Designing a minibinder for ribosomal protein bS6

The starting design is a 76-residue minibinder set against the small ribosomal subunit protein bS6 from Candidatus Paceibacterota. All structures and binding effects here are model predictions, so experiments might show something different.

Target sequence: MSMKLLPKNETRLYEMTSLIPASLTSEEFEKVKAEILAVLKKYKAEVKNQEDWGKQSLAYTIKKAGTRYDEARYIHWLIEMLPSAVLKIDTDLRHSVTSLIRHLIVLEEKEQPKTEEVAAEPVENEERE

Starting design: DEEVKKLLEEMKEKVIELYKESKSFKEFKKEVLIFAIEFFKDEIQENFNLEITRKSSKSYTVIATLYNEYILINLQ

Backbone model:
Amino acid sequence: MSMKLLPKNETRLYEMTSLIPASLTSEEFEKVKAEILAVLKKYKAEVKNQEDWGKQSLAYTIKKAGTRYDEARYIHWLIEMLPSAVLKIDTDLRHSVTSLIRHLIVLEEKEQPKTEEVAAEPVENEERE
Amino acid sequence: DEEVKKLLEEMKEKVIELYKESKSFKEFKKEVLIFAIEFFKDEIQENFNLEITRKSSKSYTVIATLYNEYILINLQ
């Protein structure tokens, strides 16, 4: 006797915002990015886009491992991966990429089931107002 | 807890401000992500989750969850 459960494994599009120390040399910065990419690859996540938002002053000082950060370099990642990989990546990044100050992973965009009329605005393109 | 709820209310006020200042959903989302990743202390930030949804060209929803508390912000 067997129970038939055929869950559909579908990748989804996620955004990750990451803070990397602003003080790193170009070589050190590329090493941190490579470490992040290695974690993503480990869990079969595919990077669809990578955008450098540059060095920015932090509105709130961040303390990590005895170091104070008032400035950081922002890298924004668009990642296609299974939902089951999100927690694994989140945890692994926190433990294995020690120079990564912070990261935040969110679903890029979620289409709501219909409770309201959406005929005027499908979710495919952002409309400017 | 009252401290968690207070933090979520502060976030709500900032999100509303960002909505009023932003010219597009893309700009709004970027500014919210920047604020959210910086706002909380380390131990708190690890217990934070965020969802940002576009319902229409001018209608957005933000759900912020911190520990066992959440806040839903409807913007239009």

The binder lays its second helix across the target's strands. From that helix, I37 nestles among target T17, L19, Y74, R102, H103 and L104, while K30 and I34 rest against target W53. Binder E38 hydrogen bonds to target Y74 and the A59 backbone. Salt bridges join binder K29, D42 and E46 to target E15, R102 and R94, respectively.

Each candidate makes several replacements in the template, the best binder so far, which is initially the starting design.

1. The first candidate combines L33->M, E38->K, E46->L and L50->F. In the template, E38 bonds to target A59 and Y74, and E46 pairs with target R94. The modelled interface deteriorates sharply. M33 and F50 find extra packing, but the binder shifts and loses those hydrogen bonds and that salt bridge. The polar losses probably outweigh the added hydrophobic contact.

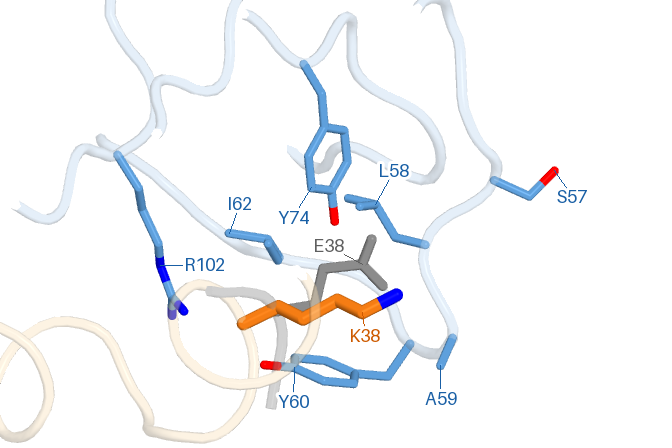
E38->K beside target L58, A59 and Y74, with the old side chain gray, the new one orange and target residues blue. Only one of the repeated predictions is pictured each time, with dashes for its possible hydrogen bonds; the text goes by what most predictions agree on, which may be fewer bonds.

2. Next come K26->F, D42->E and R54->N. Of the original residues, only D42 has a firm partner, target R102. This candidate scores below the template. The longer E42 pairs with target R94 instead, and binder Q45 loses its hold on target R102 and H103. Even a replacement that keeps the charge may redirect a salt bridge and unsettle its neighbours.

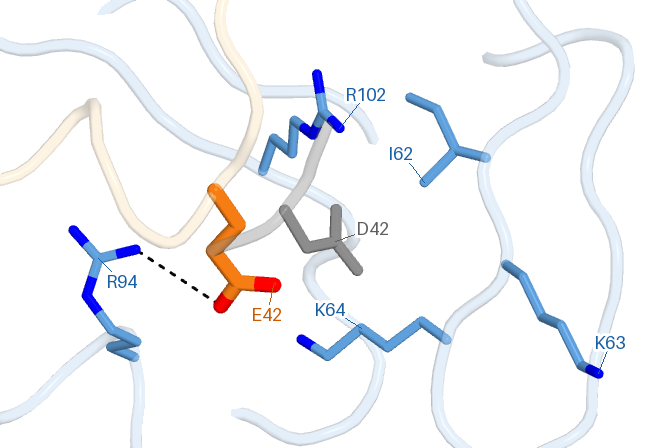
D42->E with target R94 and R102.

3. K29->S, E38->L, F40->V and E46->D alter residues that bond to target E15, A59 and Y74, R102, and R94, respectively. The result falls far below the template. S29 gives up the salt bridge, V40 loses its backbone hydrogen bond, and D46 keeps its partner but approaches the like-charged target D90. L38 lies against target L58, A59 and Y60, yet its side chain cannot hydrogen bond. Any of these changes could contribute.

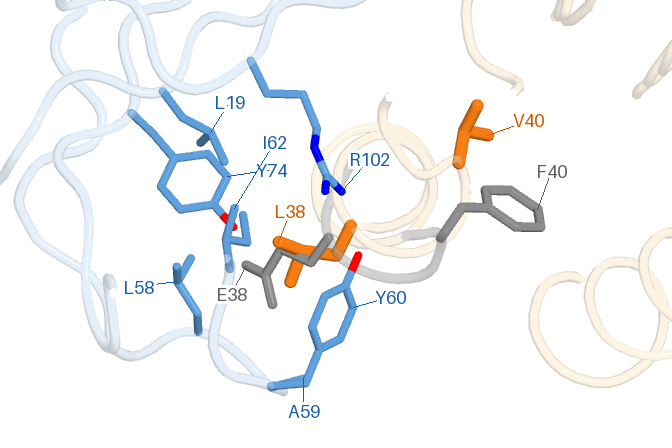
E38->L and F40->V among target L58, Y60, Y74 and R102.

4. This candidate carries I34->A, F35->H, Q45->R and L50->Q. I34 sits against target W53 and Y74, while Q45 touches target R102 and bonds to the H103 backbone. The modelled interface deteriorates greatly. A34 no longer reaches the tryptophan, and R45 loses the hydrogen bond while bringing a positive charge beside target R102. Lost packing and repulsion are both plausible causes.

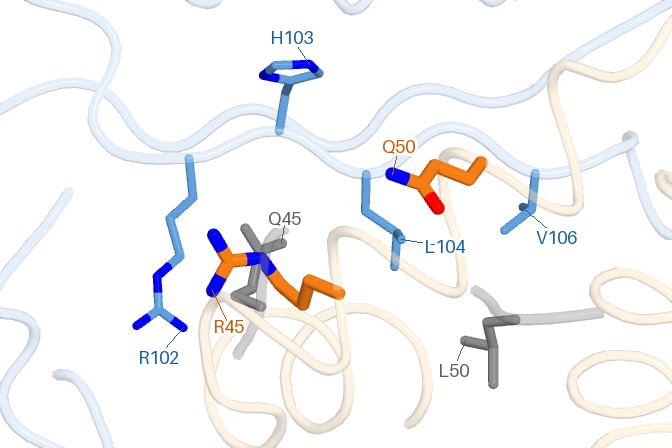
Q45->R and L50->Q along target R102, H103, L104 and V106.

5. K30->F, E38->I, E51->D and S57->N change one residue resting on target W53, one bonded to target A59 and Y74, and two without steady partners. Together they score far below the template. F30 keeps the tryptophan contact and D51 pairs with target K110, but I38 loses both original hydrogen bonds, and binder E46 loses its salt bridge to target R94. The new pairing apparently cannot compensate.

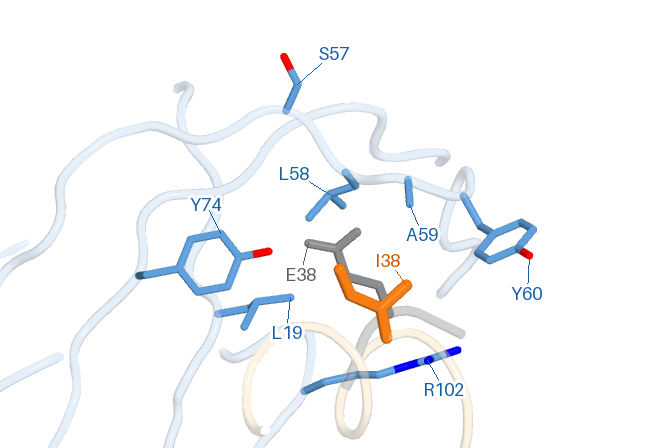
E38->I near target L58, A59, Y60 and Y74.

6. Here the replacements are K29->R, I37->N, I52->V and R54->W. K29 pairs with target E15, and I37 fills the patch around target T17, L19 and L104. A large deterioration of the modelled interface follows. N37 hydrogen bonds to target T17 but no longer presses against target Y74, H103 or L104, and R29 switches to target E108. Although W54 gains packing, a small polar residue at 37 probably suits this patch poorly.

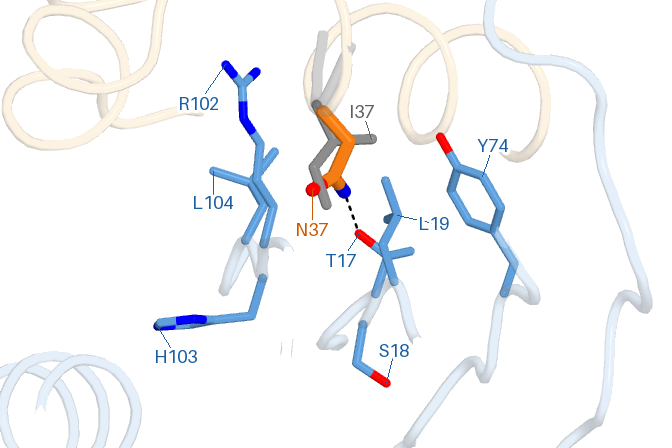
I37->N among target T17, L19, Y74 and L104.

7. K29->R now joins I37->G, E38->D and E51->K, changing both I37 on the target's strands and its neighbour bonded to target A59 and Y74. The candidate scores far below the template. R29 keeps the bridge to target E15, but G37 retains only its backbone bond to target R102, and D38 loses target Y74. Glycine likely leaves a gap, and it may also weaken the helix.

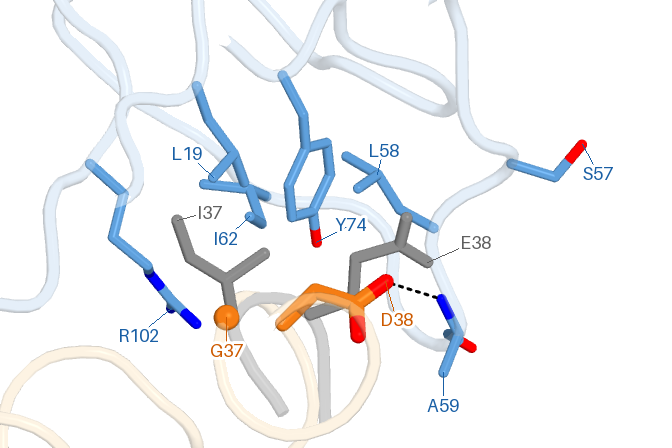
E38->D and I37->G with target L19, A59, Y74 and R102.

8. Another combination is K29->R, I37->Q, F40->Q and Q45->F. The original I37, F40 and Q45 all contact target R102. The modelled interface deteriorates badly. Q37 keeps much of the packing and bonds to the target T17 backbone, but loses target L104. F45 spreads along target R102 to L104 without the old hydrogen bond. Burying a polar amide at 37 may cost more than its new bond returns.

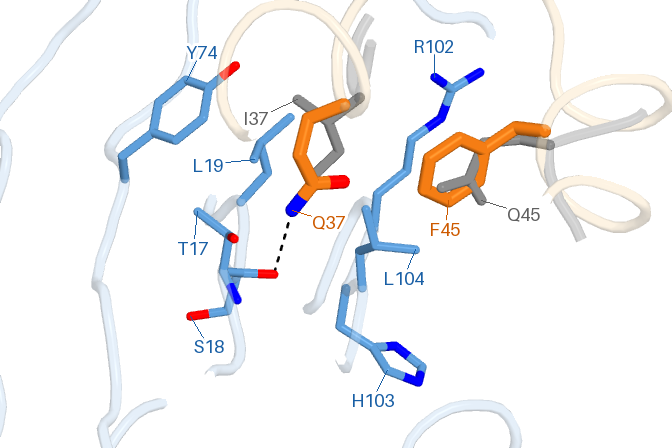
I37->Q and Q45->F beside target T17, L19, R102 and H103.

9. In K23->H, I34->W, L50->M and R54->D, the main contact at stake is that of I34 with target W53 and Y74, since the others only graze the target. This scores far below the template. No reliable binding arrangement emerges, so contacts cannot explain the result. Tryptophan might be too bulky beside the two aromatic rings.

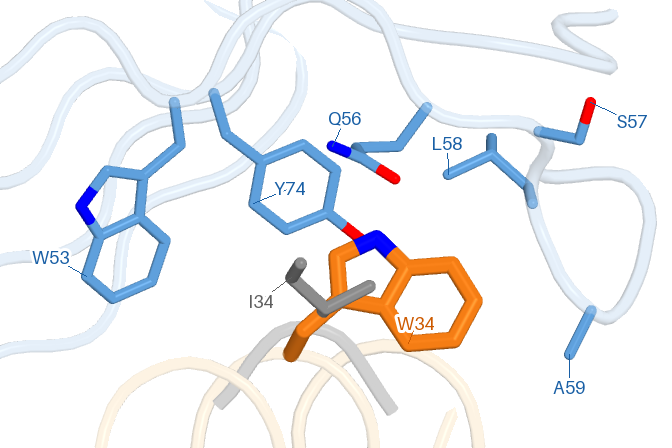
I34->W with target W53, Q56 and Y74.

10. S24->D, K30->R, E38->D and S57->N revisit the residues facing target W53, A59 and Y74, along with two loop positions. The modelled interface deteriorates. R30 still meets the tryptophan and D38 keeps both hydrogen bonds, but the binder moves and its F39 leaves target Y60. The shorter aspartate may force that adjustment, though the contacts offer no clear explanation.

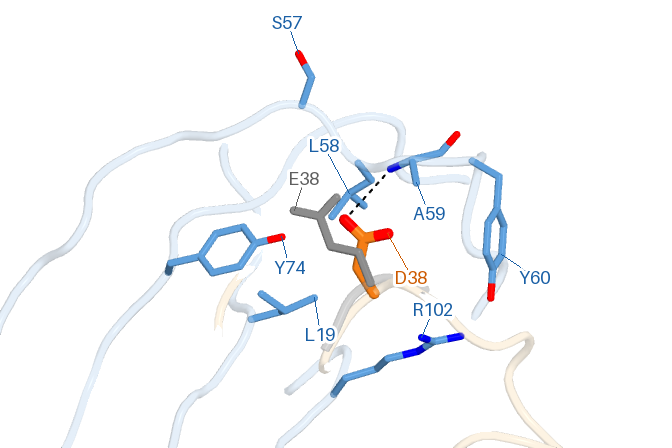
E38->D beside target L58, A59, Y60 and Y74.

11. The next set is I37->V, K41->S, E46->K and S57->P. I37 reaches target Y74 among its other partners, and E46 pairs with target R94. The candidate comes in below the template. V37 keeps all its partners except the tyrosine. K46 forfeits the salt bridge, although binder D42 picks up target R94. Valine's resemblance to isoleucine and this substitute pairing may limit the damage.

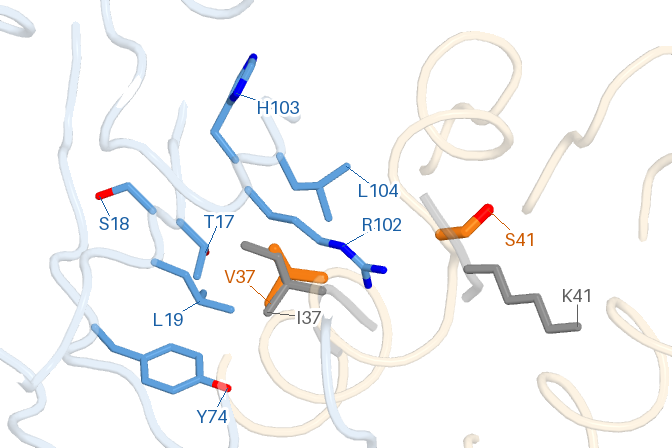
I37->V and K41->S near target T17, L19, Y74 and R102.

12. With I37->L, F40->I, D42->M and L50->A, the first three replacements all affect residues bonded to target R102. The result scores far below the template. The binder cannot be placed with confidence, leaving no contacts to interpret. Leucine's different branching or the missing charge at 42 could be responsible.

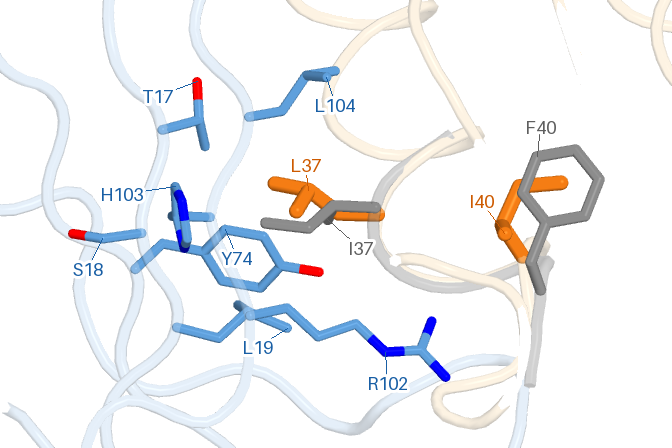
I37->L and F40->I with target L19, R102 and L104.

13. K26->E, I37->A and E51->R change two residues lacking steady contacts and the isoleucine seated on the target's strands. Here the modelled interface deteriorates. A37 keeps only target T17 and the backbone bond to target R102, and binder E46 leaves target R94. Meanwhile, binder R51 and R54 form salt bridges with target E109 and E111, perhaps offsetting part of the lost packing.

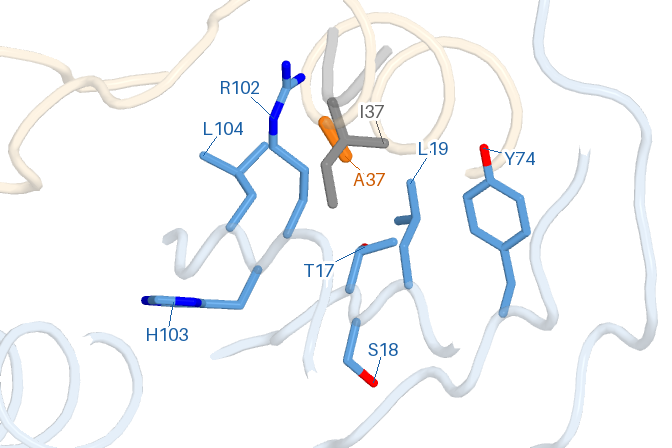
I37->A among target T17, L19, R102 and L104.

14. E38->L returns alongside L50->K and R54->H. E38 bonds to target A59 and Y74, while L50 brushes target L104 and V106. This candidate lands far below the template. L38 again trades side-chain hydrogen bonds for packing along target L58 to Y60, and binder F48 slips off target L104. Hydrophobic contact seems a poor substitute at 38.

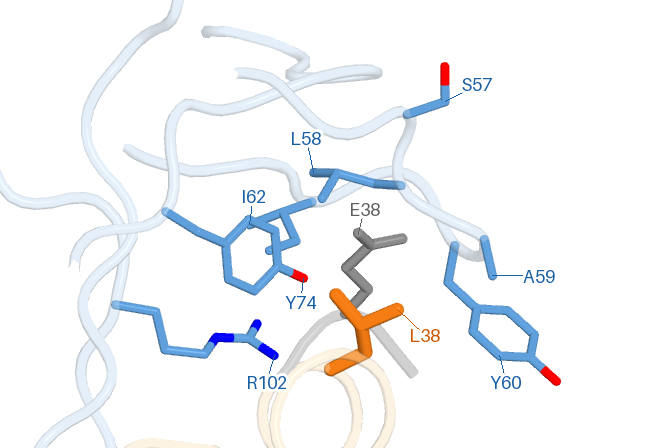
E38->L next to target L58, A59, Y60 and Y74.

15. E3->Y, E38->Q, E51->R and R54->P come together. E38 bonds to target A59 and Y74, R54 skims target E109 and E126, and the other two have no steady partner. The modelled interface improves, and this candidate becomes the template. Q38 keeps both hydrogen bonds, suggesting that reach and polarity matter more there than charge. R51 forms a salt bridge with target E109, P54 lies against target E109 to E111, and binder T53 gains a hydrogen bond to target E109. Y3 makes no lasting contact. The gain probably comes from engaging this acidic loop while preserving the helix's main contacts.

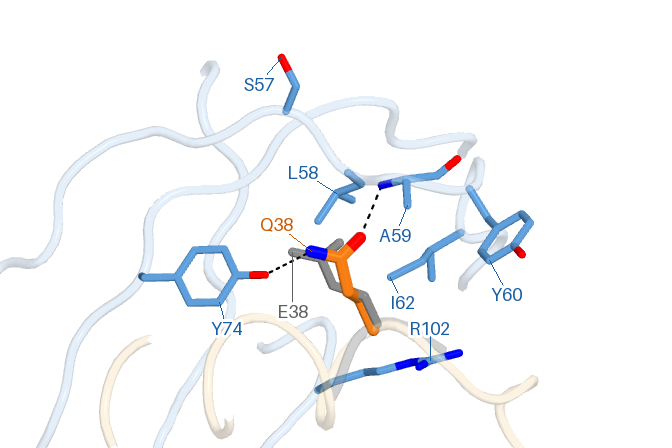
E38->Q beside target L58, A59 and Y74.

16. The new template receives Q38->R, D42->L, Q45->L and E46->Y. These residues make polar contacts with target A59 and Y74, R102, H103, and R94, respectively. The candidate scores below the template. R38 bonds to the target S57 backbone instead, while the other three lean on the target arginines without their former polar links. Losing both salt bridges and the original bonds at 38 is the likely cost.

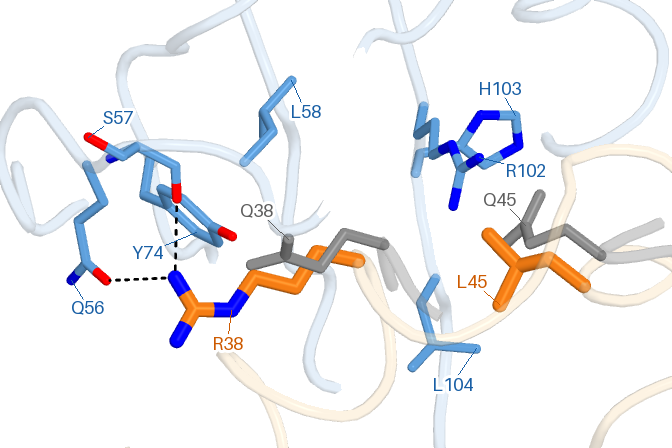
Q38->R and Q45->L with target S57, L58, Y74 and R102.

17. Q45->L is also tried with T53->I and Y70->W. Q45 bonds to the target H103 backbone, T53 bonds to target E109, and Y70 has no steady contact. This candidate scores above the template and takes its place. L45 and I53 stay against target R102 and E109 but lose their hydrogen bonds, and W70 finds no partner. The contacts do not explain the gain, although hydrophobic side chains may suit the carbon stems of those charged residues.

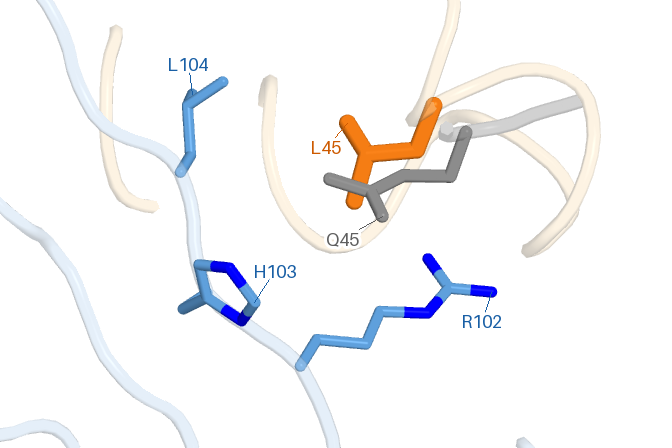
Q45->L beside target R102, H103 and L104.

Candidate 17 is the best overall, scoring far above the start with a confidently predicted interface. It carries E3->Y, E38->Q, Q45->L, E51->R, T53->I, R54->P and Y70->W.

Final design: DEYVKKLLEEMKEKVIELYKESKSFKEFKKEVLIFAIQFFKDEILENFNLRIIPKSSKSYTVIATLYNEWILINLQ

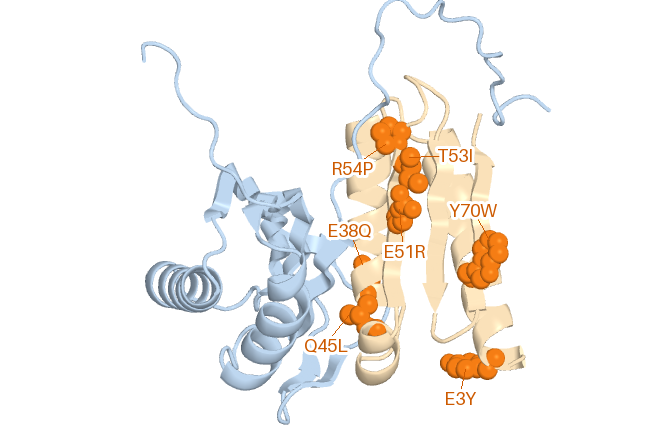
The final complex, with the target pale blue, the binder pale orange and side chains that differ from the start as orange spheres.

Because replacements always come in groups, the preferences of individual positions are inferences. The predictions favor a hydrophobic anchor on the target's strands, with binder I37 near target T17, L19 and L104, supported by binder I34 against target W53 and Y74. Every candidate that changes either isoleucine scores lower. At binder position 38, they favor glutamine or glutamate, able to bond to both target Y74 and the A59 backbone.

Around that anchor, the predictions favor complementary charges: binder K29 opposite target E15, D42 and E46 opposite target R102 and R94, and R51 opposite target E109. Binder I53 and P54 rest on the same acidic loop, and leucine fits at 45 when the neighbouring salt bridges remain. They argue against small or polar residues at 37, hydrophobic or positive ones at 38, a positive charge beside target R102, and giving up the acids at 42 and 46 for packing alone.